# Tuning a minibinder against the trigger factor PPIase domain

The target was the FKBP-type PPIase domain of trigger factor from Aromatoleum aromaticum.

Target sequence: GDRVVIDFAGRKDGELFEGGKAQDFPFVIGAGSMLKDFESAVGGLKVGETKTFEMTFPEDYHAADLAGQKVEFEITVKGVEAPILP

Starting design: SDKVIKRIYEELMIITGYEEEIIETKNNVKNKKAAAYFLLAMMEPSKEEQKEFKRLLKMLKEQ

Structure prediction before any mutation:
Amino acid sequence: GDRVVIDFAGRKDGELFEGGKAQDFPFVIGAGSMLKDFESAVGGLKVGETKTFEMTFPEDYHAADLAGQKVEFEITVKGVEAPILP
Amino acid sequence: SDKVIKRIYEELMIITGYEEEIIETKNNVKNKKAAAYFLLAMMEPSKEEQKEFKRLLKMLKEQ
């Protein structure tokens, strides 16, 4: 999958949570087992585009403080790491 | 420490399949602690990987 550089900010009950905000993260579309809602939101964006979306973590999630919690993410795609034309 | 946080982040990158980002390109993510938390929160580990996720999360919280 293509590699994009993203900024993101995630909020639970209006407050940033641990792991919810970073800049210049090298997100690879289709790598690993990323939660589908997040991956779909990033995959639909163009460079320079910002999107806000909500997602709810699975109830039986390994991150206990997030399990079953609803969060709102703001994502900005800042660039593509891989060339469009090799 | 920054060194411990960097190691935690790099271990998570390897576990989640991002190891080439460490080796082939300079990883410029700002706030490696937040990036490590993101991987722990947003990636679904296999049953075998869950033990390592728990260990790394505990280490990260101590930073």

In this 63-residue minibinder, helix 3 supplied much of the interface. Its Phe38 lay against target Phe8, Gly19, Phe25, Met34 and the target's own Phe38, while its Met42 reached target Leu35, Phe38, Met55, Phe57 and Phe73. Backbone hydrogen bonds tied binder residues 40 to 44 to target Ser33, Leu35, Tyr61 and His62.

All structures and binding effects here are model predictions, and experiments might show otherwise. Mutations always refer to the binder, and each mutant was compared with the parent, the best design up to that point.

## 1. A35T and E44P

Ala35 touched target Phe25. Glu44, in the loop after helix 3, contacted target Leu35 and Tyr61 and hydrogen-bonded to Ser33, backbone to backbone. Relative to the parent, these mutations made an equivalent predicted binder, and were not kept. The pose shifted, and Thr35 only grazed Phe25. Proline, lacking an amide hydrogen, lost the Ser33 bond but rested on target Met34 and Leu35, perhaps compensating.

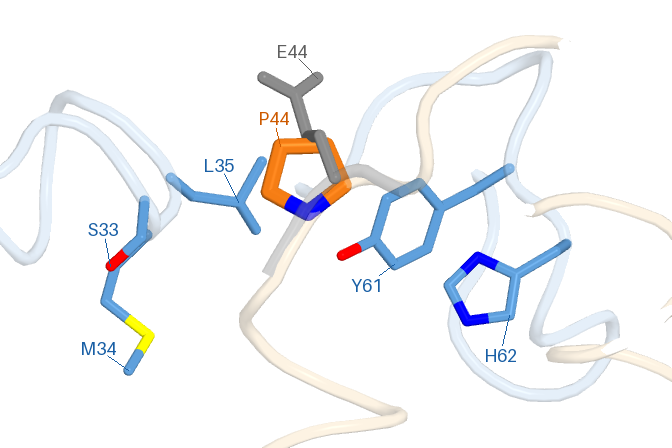
E44P beside target Ser33, Met34, Leu35, Tyr61 and His62, with the old side chain gray, the new one orange and target residues blue. Each close-up shows one of several predicted models, with close polar atoms joined by dashes; a bond that most other predictions lack is treated as absent in the text.

## 2. E44H and F53L

Glu44 was replaced again, along with Phe53, which leaned on target His62 from helix 4. The predicted effect on binding was neutral, and the parent stayed. Despite a shifted pose, His44 retained the Ser33 bond and Leu35 contact, and Leu53 still met His62, suggesting some tolerance at both positions.

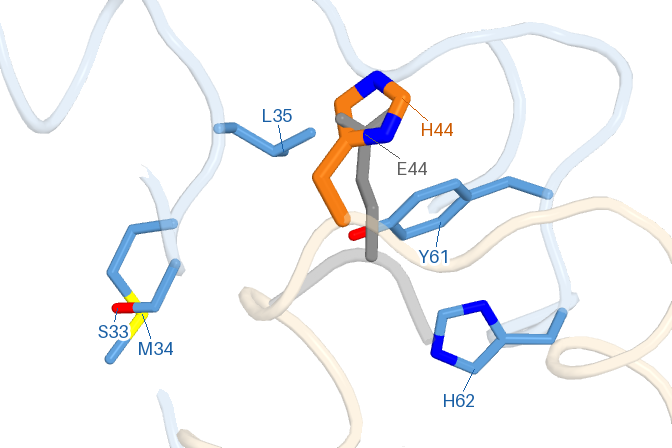
E44H with target Ser33, Met34, Leu35, Tyr61 and His62.

## 3. Y9N and Y37T

Tyr9 in helix 1 brushed target Phe25 and Pro26, while Tyr37 in helix 3 covered target Glu18 and Gly19. The pair seemed unfavorable to predicted binding and was dropped. The mutant could not be placed reliably on the target, so contacts offered no explanation.

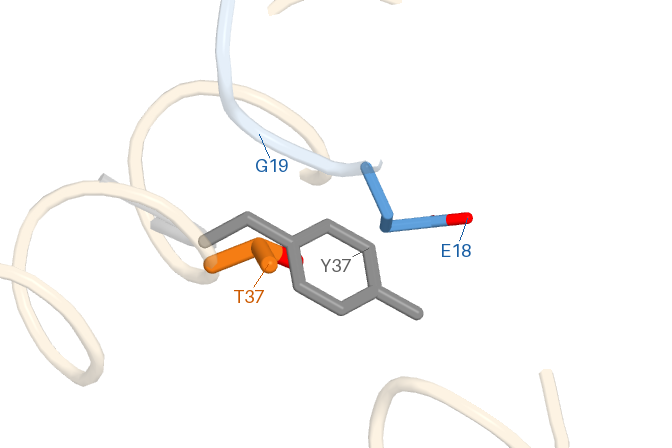
Y37T with target Glu18 and Gly19.

## 4. Y18V and L40Y

Loop residue Tyr18 touched target Phe25, Phe27, Val28 and Ala31, and Leu40 bonded through its backbone to target His62. These mutations basically left predicted binding as it was, and were set aside. Val18 found no lasting partner, while Tyr40 added contacts with target His62 and Ala63. Either the gain offset the loss, or Tyr18 mattered less than it appeared.

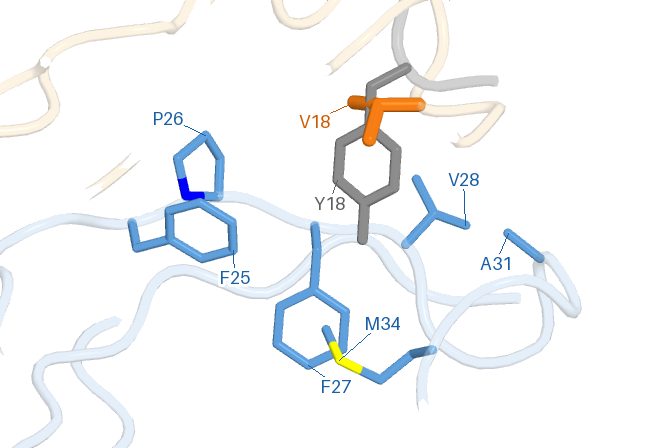
Y18V near target Phe25, Phe27, Val28 and Ala31.

## 5. Y18K and T25V

Tyr18 left the same patch, and Thr25 in helix 2, which only skimmed target Arg3, was also replaced. This mutant was predicted to outperform the parent by a wide margin and became the new parent. The binder shifted: Val25 settled on target Phe25 and Pro26, Lys18 met target Ser33, and binder Glu24 formed a salt bridge with Arg3. Swapping threonine's hydroxyl for a methyl plausibly suited that nonpolar surface, though neither mutation was tested alone.

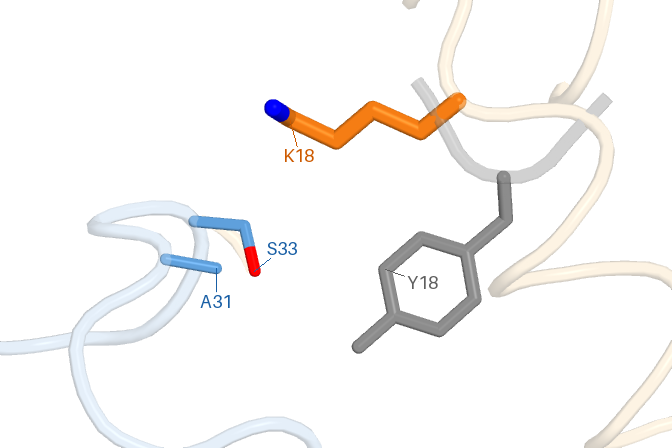
Y18K near target Ala31 and Ser33, with the old binder laid onto the new pose.

## 6. E21F and V29N

Glu21 in helix 2 now sat at the fringe of target Val28, Ala31 and Ser33, and loop residue Val29 rested on target Phe25. Relative to the parent, the mutations made a much poorer predicted binder, which was discarded. Phe21 reached target Phe27, Ala31, Gly32 and Met34, but binder Phe38 lost target Phe73 and binder Met42 lost target Met55. The bulky ring may have unseated helix 3, or polar Asn29 may have suited Phe25 badly.

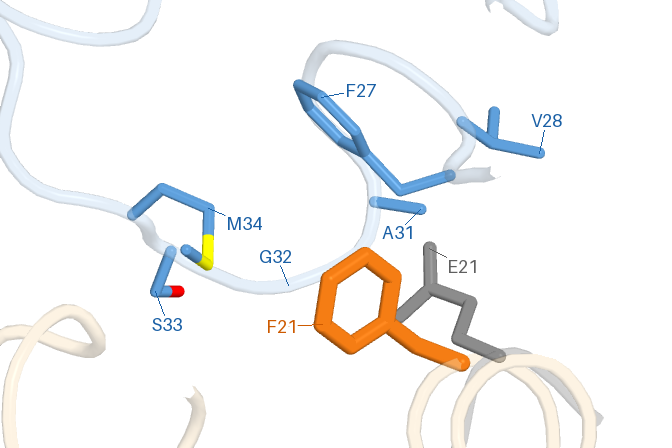
E21F among target Phe27, Ala31, Gly32 and Met34.

## 7. E21I and E44P

Glu21 had only those marginal contacts, while Glu44 held target Ser33 and Leu35. The computed effect on binding was neutral, so neither mutation was retained. Ile21 touched target Pro26 and Phe27, and Pro44 again exchanged the Ser33 bond for Met34 contact. Extra nonpolar contact evidently guaranteed no gain.

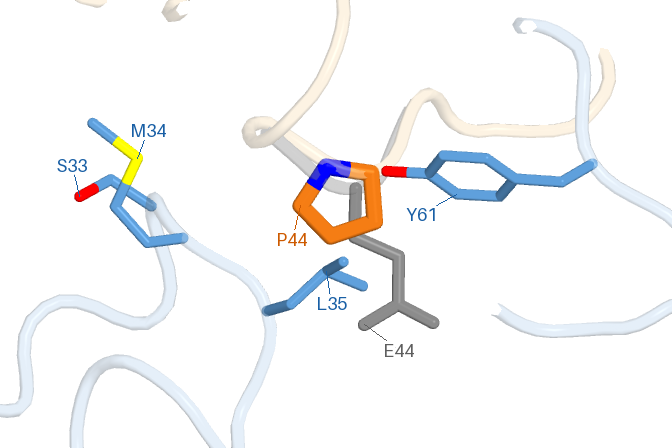
E44P with target Ser33, Met34, Leu35 and Tyr61.

## 8. A41Y and E44P

Ala41 in helix 3 offered only a backbone hydrogen bond to target Tyr61, and Glu44 still held Ser33 and Leu35. The combination appeared favorable to predicted binding and became the parent. Tyr41 preserved the backbone bond, spread across target Phe17, Ala63, Asp65 and Leu66, and hydrogen-bonded to Asp65. Pro44 sat as before. Since E44P had appeared in two neutral mutants, the tyrosine's added coverage was the likelier cause, although it was not isolated.

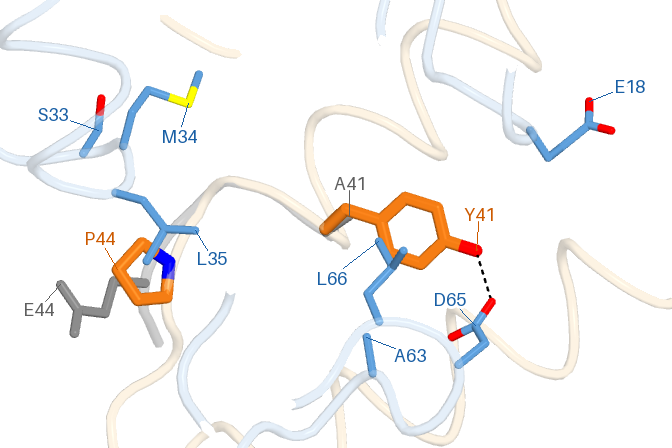
A41Y and E44P with target Met34, Leu35, Ala63, Asp65 and Leu66.

## 9. E21I and L57R

In this parent, Glu21 hydrogen-bonded to target Ser33, and Leu57 in helix 4 touched target Ala63. The mutations sharply reduced predicted binding and were rejected. Ile21 returned to Pro26 and Phe27. Arg57 hydrogen-bonded to target His62, but binder Leu40 lost its own bond to that residue and Tyr41 lost target Phe17. E21I had been tolerated earlier, so the long, charged arginine was the stronger suspect.

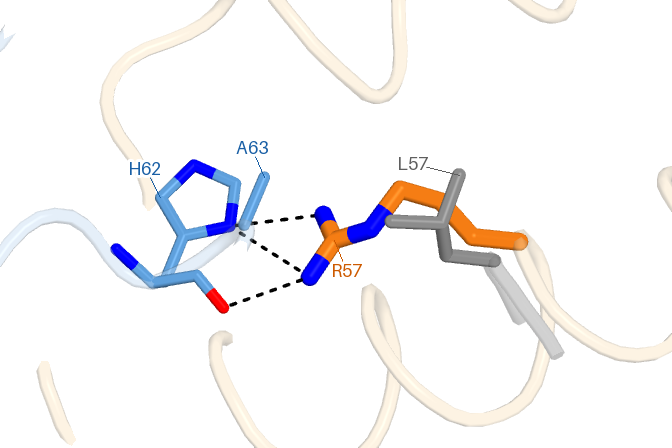
L57R beside target His62 and Ala63.

## 10. E20Y and Y41H

Glu20 had no consistent target partner, whereas Tyr41 spanned target Phe17, Ala63, Asp65 and Leu66. This mutant underperformed the parent in predicted binding and was not kept. Tyr20 reached target Val28. His41 retained Leu66 and bonded to the backbone of target Glu18, but gave up Phe17, Ala63 and Asp65. The smaller, more polar ring probably covered this patch less well.

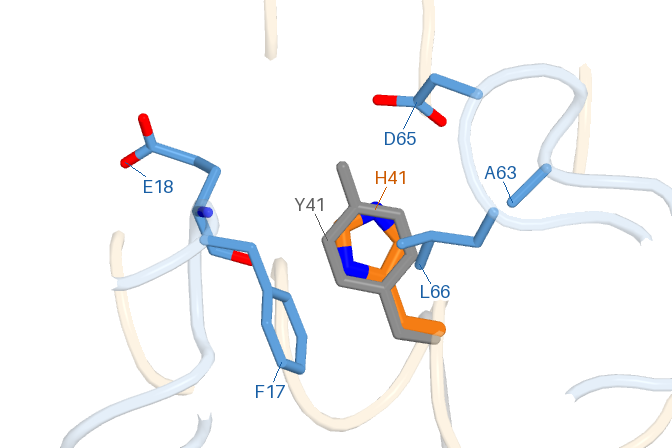
Y41H with target Phe17, Glu18, Ala63, Asp65 and Leu66.

## 11. V29K and F38L

Val29 touched target Phe25, and binder Phe38 nestled among target Phe8, Phe25, Met34, Phe38 and Phe73. Against the parent, the mutations produced a far poorer predicted binder, and were dropped. Lys29 left Phe25 for the backbone of target Gln23. Leu38 lost Met34, Phe38 and Phe73, suggesting that it underfilled the aromatic pocket, though both changes removed nonpolar contact.

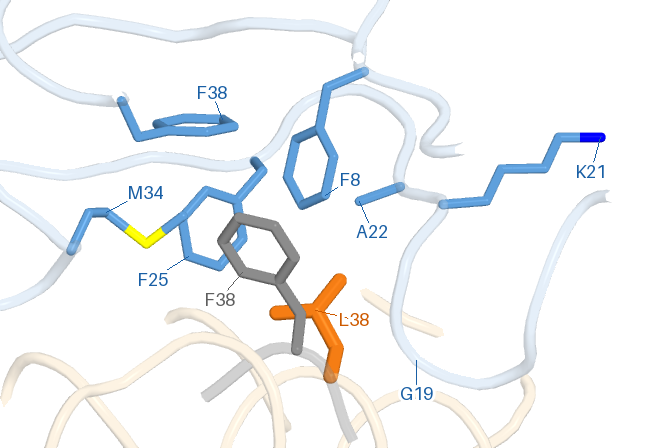
F38L among target Phe8, Ala22, Phe25, Met34 and Phe38.

## 12. Y37L and P45A

Tyr37 lay over target Glu18 and Gly19, and loop residue Pro45 touched target His62. The predicted effect on binding was favorable, and this mutant became the parent. Leu37 kept the same partners, while Ala45 had no steady ones. Binder Lys33 gained a salt bridge with Glu18, and Pro44 added target Gly32 and Ser33. Removing the neighboring proline may have let the loop settle, or leucine may have made room for Lys33.

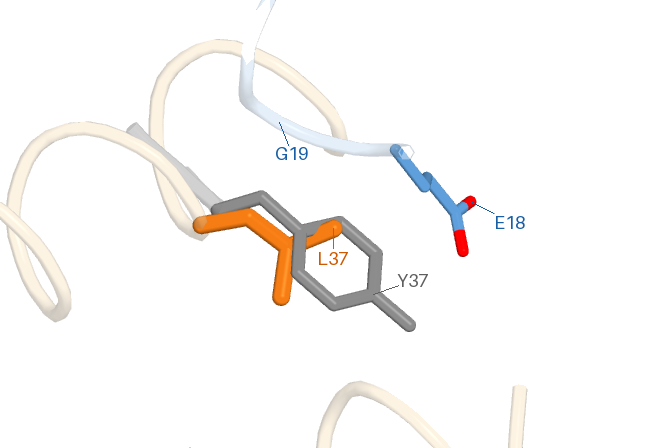
Y37L over target Glu18 and Gly19.

## 13. M42A and P44A

Met42 reached target Phe38, Met55, Phe57 and Phe73, while Pro44 lined target Gly32 through Leu35. These truncations seemed unfavorable to predicted binding, so the parent remained. Ala42 kept only its backbone bond to Leu35, and Ala44 only formed one to Ser33. Those bonds apparently could not replace the lost hydrophobic packing.

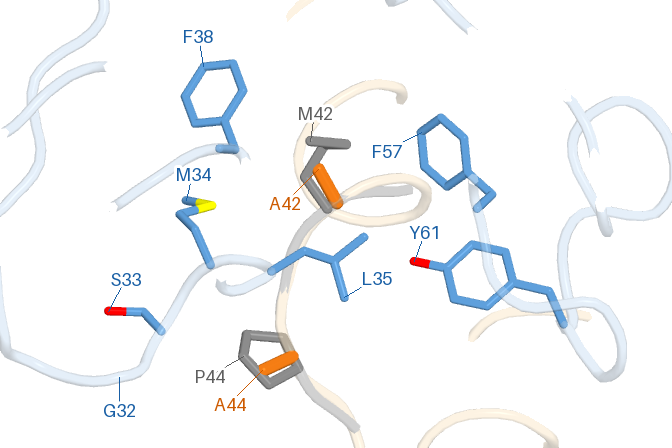
M42A and P44A with target Ser33, Met34, Leu35, Phe38 and Phe57.

## 14. P44Y and K54H

Pro44 covered that same stretch, and Lys54 in helix 4 was scarcely in contact with target His62. The mutations cut predicted binding steeply and were discarded. Tyr44 bonded to the Ser33 backbone without reproducing proline's packing, and His54 bonded to the His62 backbone. The loop may by now have depended on compact, rigid proline, but His54 could have shared the blame.

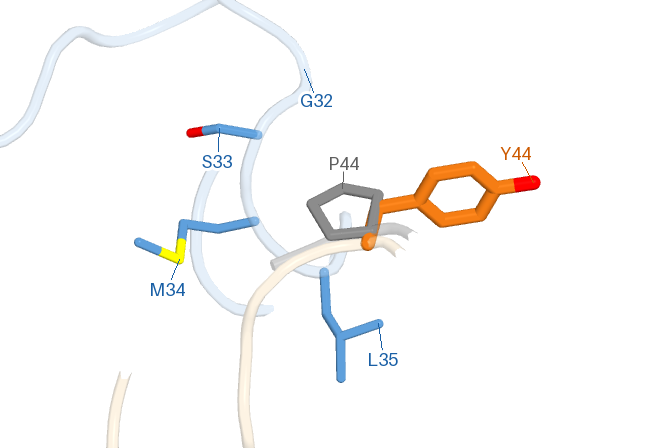
P44Y beside target Gly32, Ser33, Met34 and Leu35.

## 15. Y41V and P44A

Tyr41 now touched target Phe17, Gly19, Ala63 and Leu66, with Pro44 along Gly32 through Leu35. This mutant fell short of the parent in predicted binding and was set aside. Val41 met target Phe57 and Leu66 but missed tyrosine's other packing partners, and Ala44 again had just the Ser33 bond. Reduced coverage at either site could explain the decline.

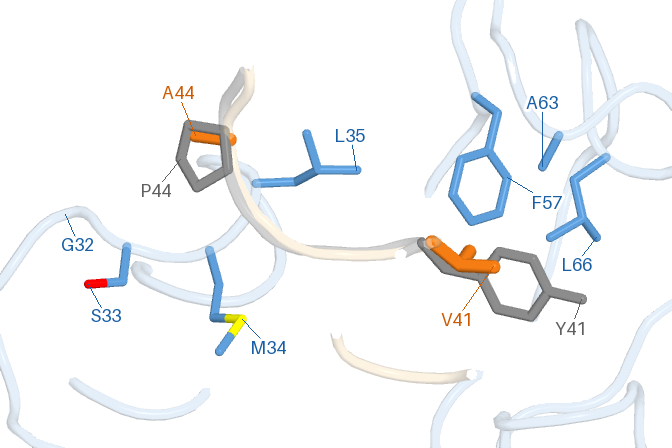
Y41V and P44A with target Ser33, Leu35, Phe57, Ala63 and Leu66.

## 16. L37T and L57A

Leu37 rested on target Glu18 and Gly19, and Leu57 on target His62 and Ala63. Relative to the parent, the mutations made a poorer predicted binder, and were not kept. Thr37 retained its partners, while Ala57 lost steady contact. Alanine was probably too short, although threonine at 37 had also appeared in the unfavorable mutant 3.

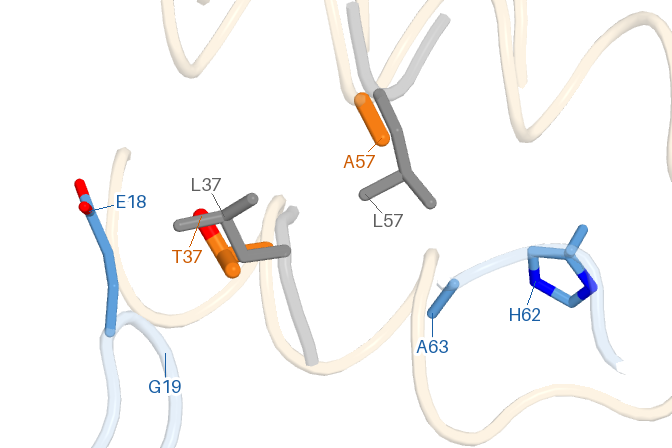
L37T and L57A with target Glu18, Gly19, His62 and Ala63.

## What the target wants from a binder

The best design was mutant 12, carrying Y18K, T25V, Y37L, A41Y, E44P and P45A. It was predicted to bind far better than the start, through a confidently modelled interface.

Final design: SDKVIKRIYEELMIITGKEEEIIEVKNNVKNKKAAALFLLYMMPASKEEQKEFKRLLKMLKEQ

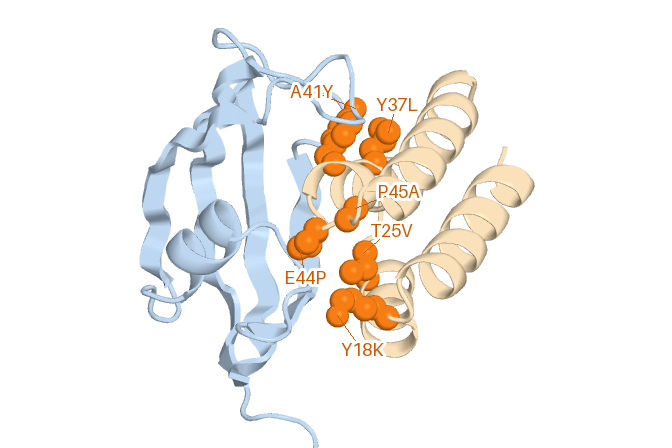
The whole final complex, with the target pale blue, the binder pale orange and side chains that differ from the start as orange spheres.

Because mutations came in pairs, individual preferences remained inferences. The predictions favored a hydrophobic core on binder helix 3: phenylalanine at 38 in the target's aromatic pocket, methionine at 42 reaching target Met55, Phe57 and Phe73, and tyrosine at 41 across target Phe17, Ala63 and Leu66. Backbone bonds to target Leu35, Tyr61 and His62 accompanied that core.

Around it, they favored valines at 25 and 29 against target Phe25, leucine at 37 over target Glu18 and Gly19, and leucine at 57 against target His62 and Ala63. Lysine at 18 and the loop pair Pro44 and Ala45 were carried in favorable mutants. At the rim, binder Glu24, Lys33 and Lys61 paired with target Arg3, Glu18 and Asp65, respectively.

The predictions disfavored mutants that shrank 38, 41 or 42, replaced the established Pro44, or placed polar residues at 29, threonine at 37, phenylalanine at 21, or arginine or alanine at 57. New hydrogen bonds repeatedly failed to make up for lost nonpolar packing.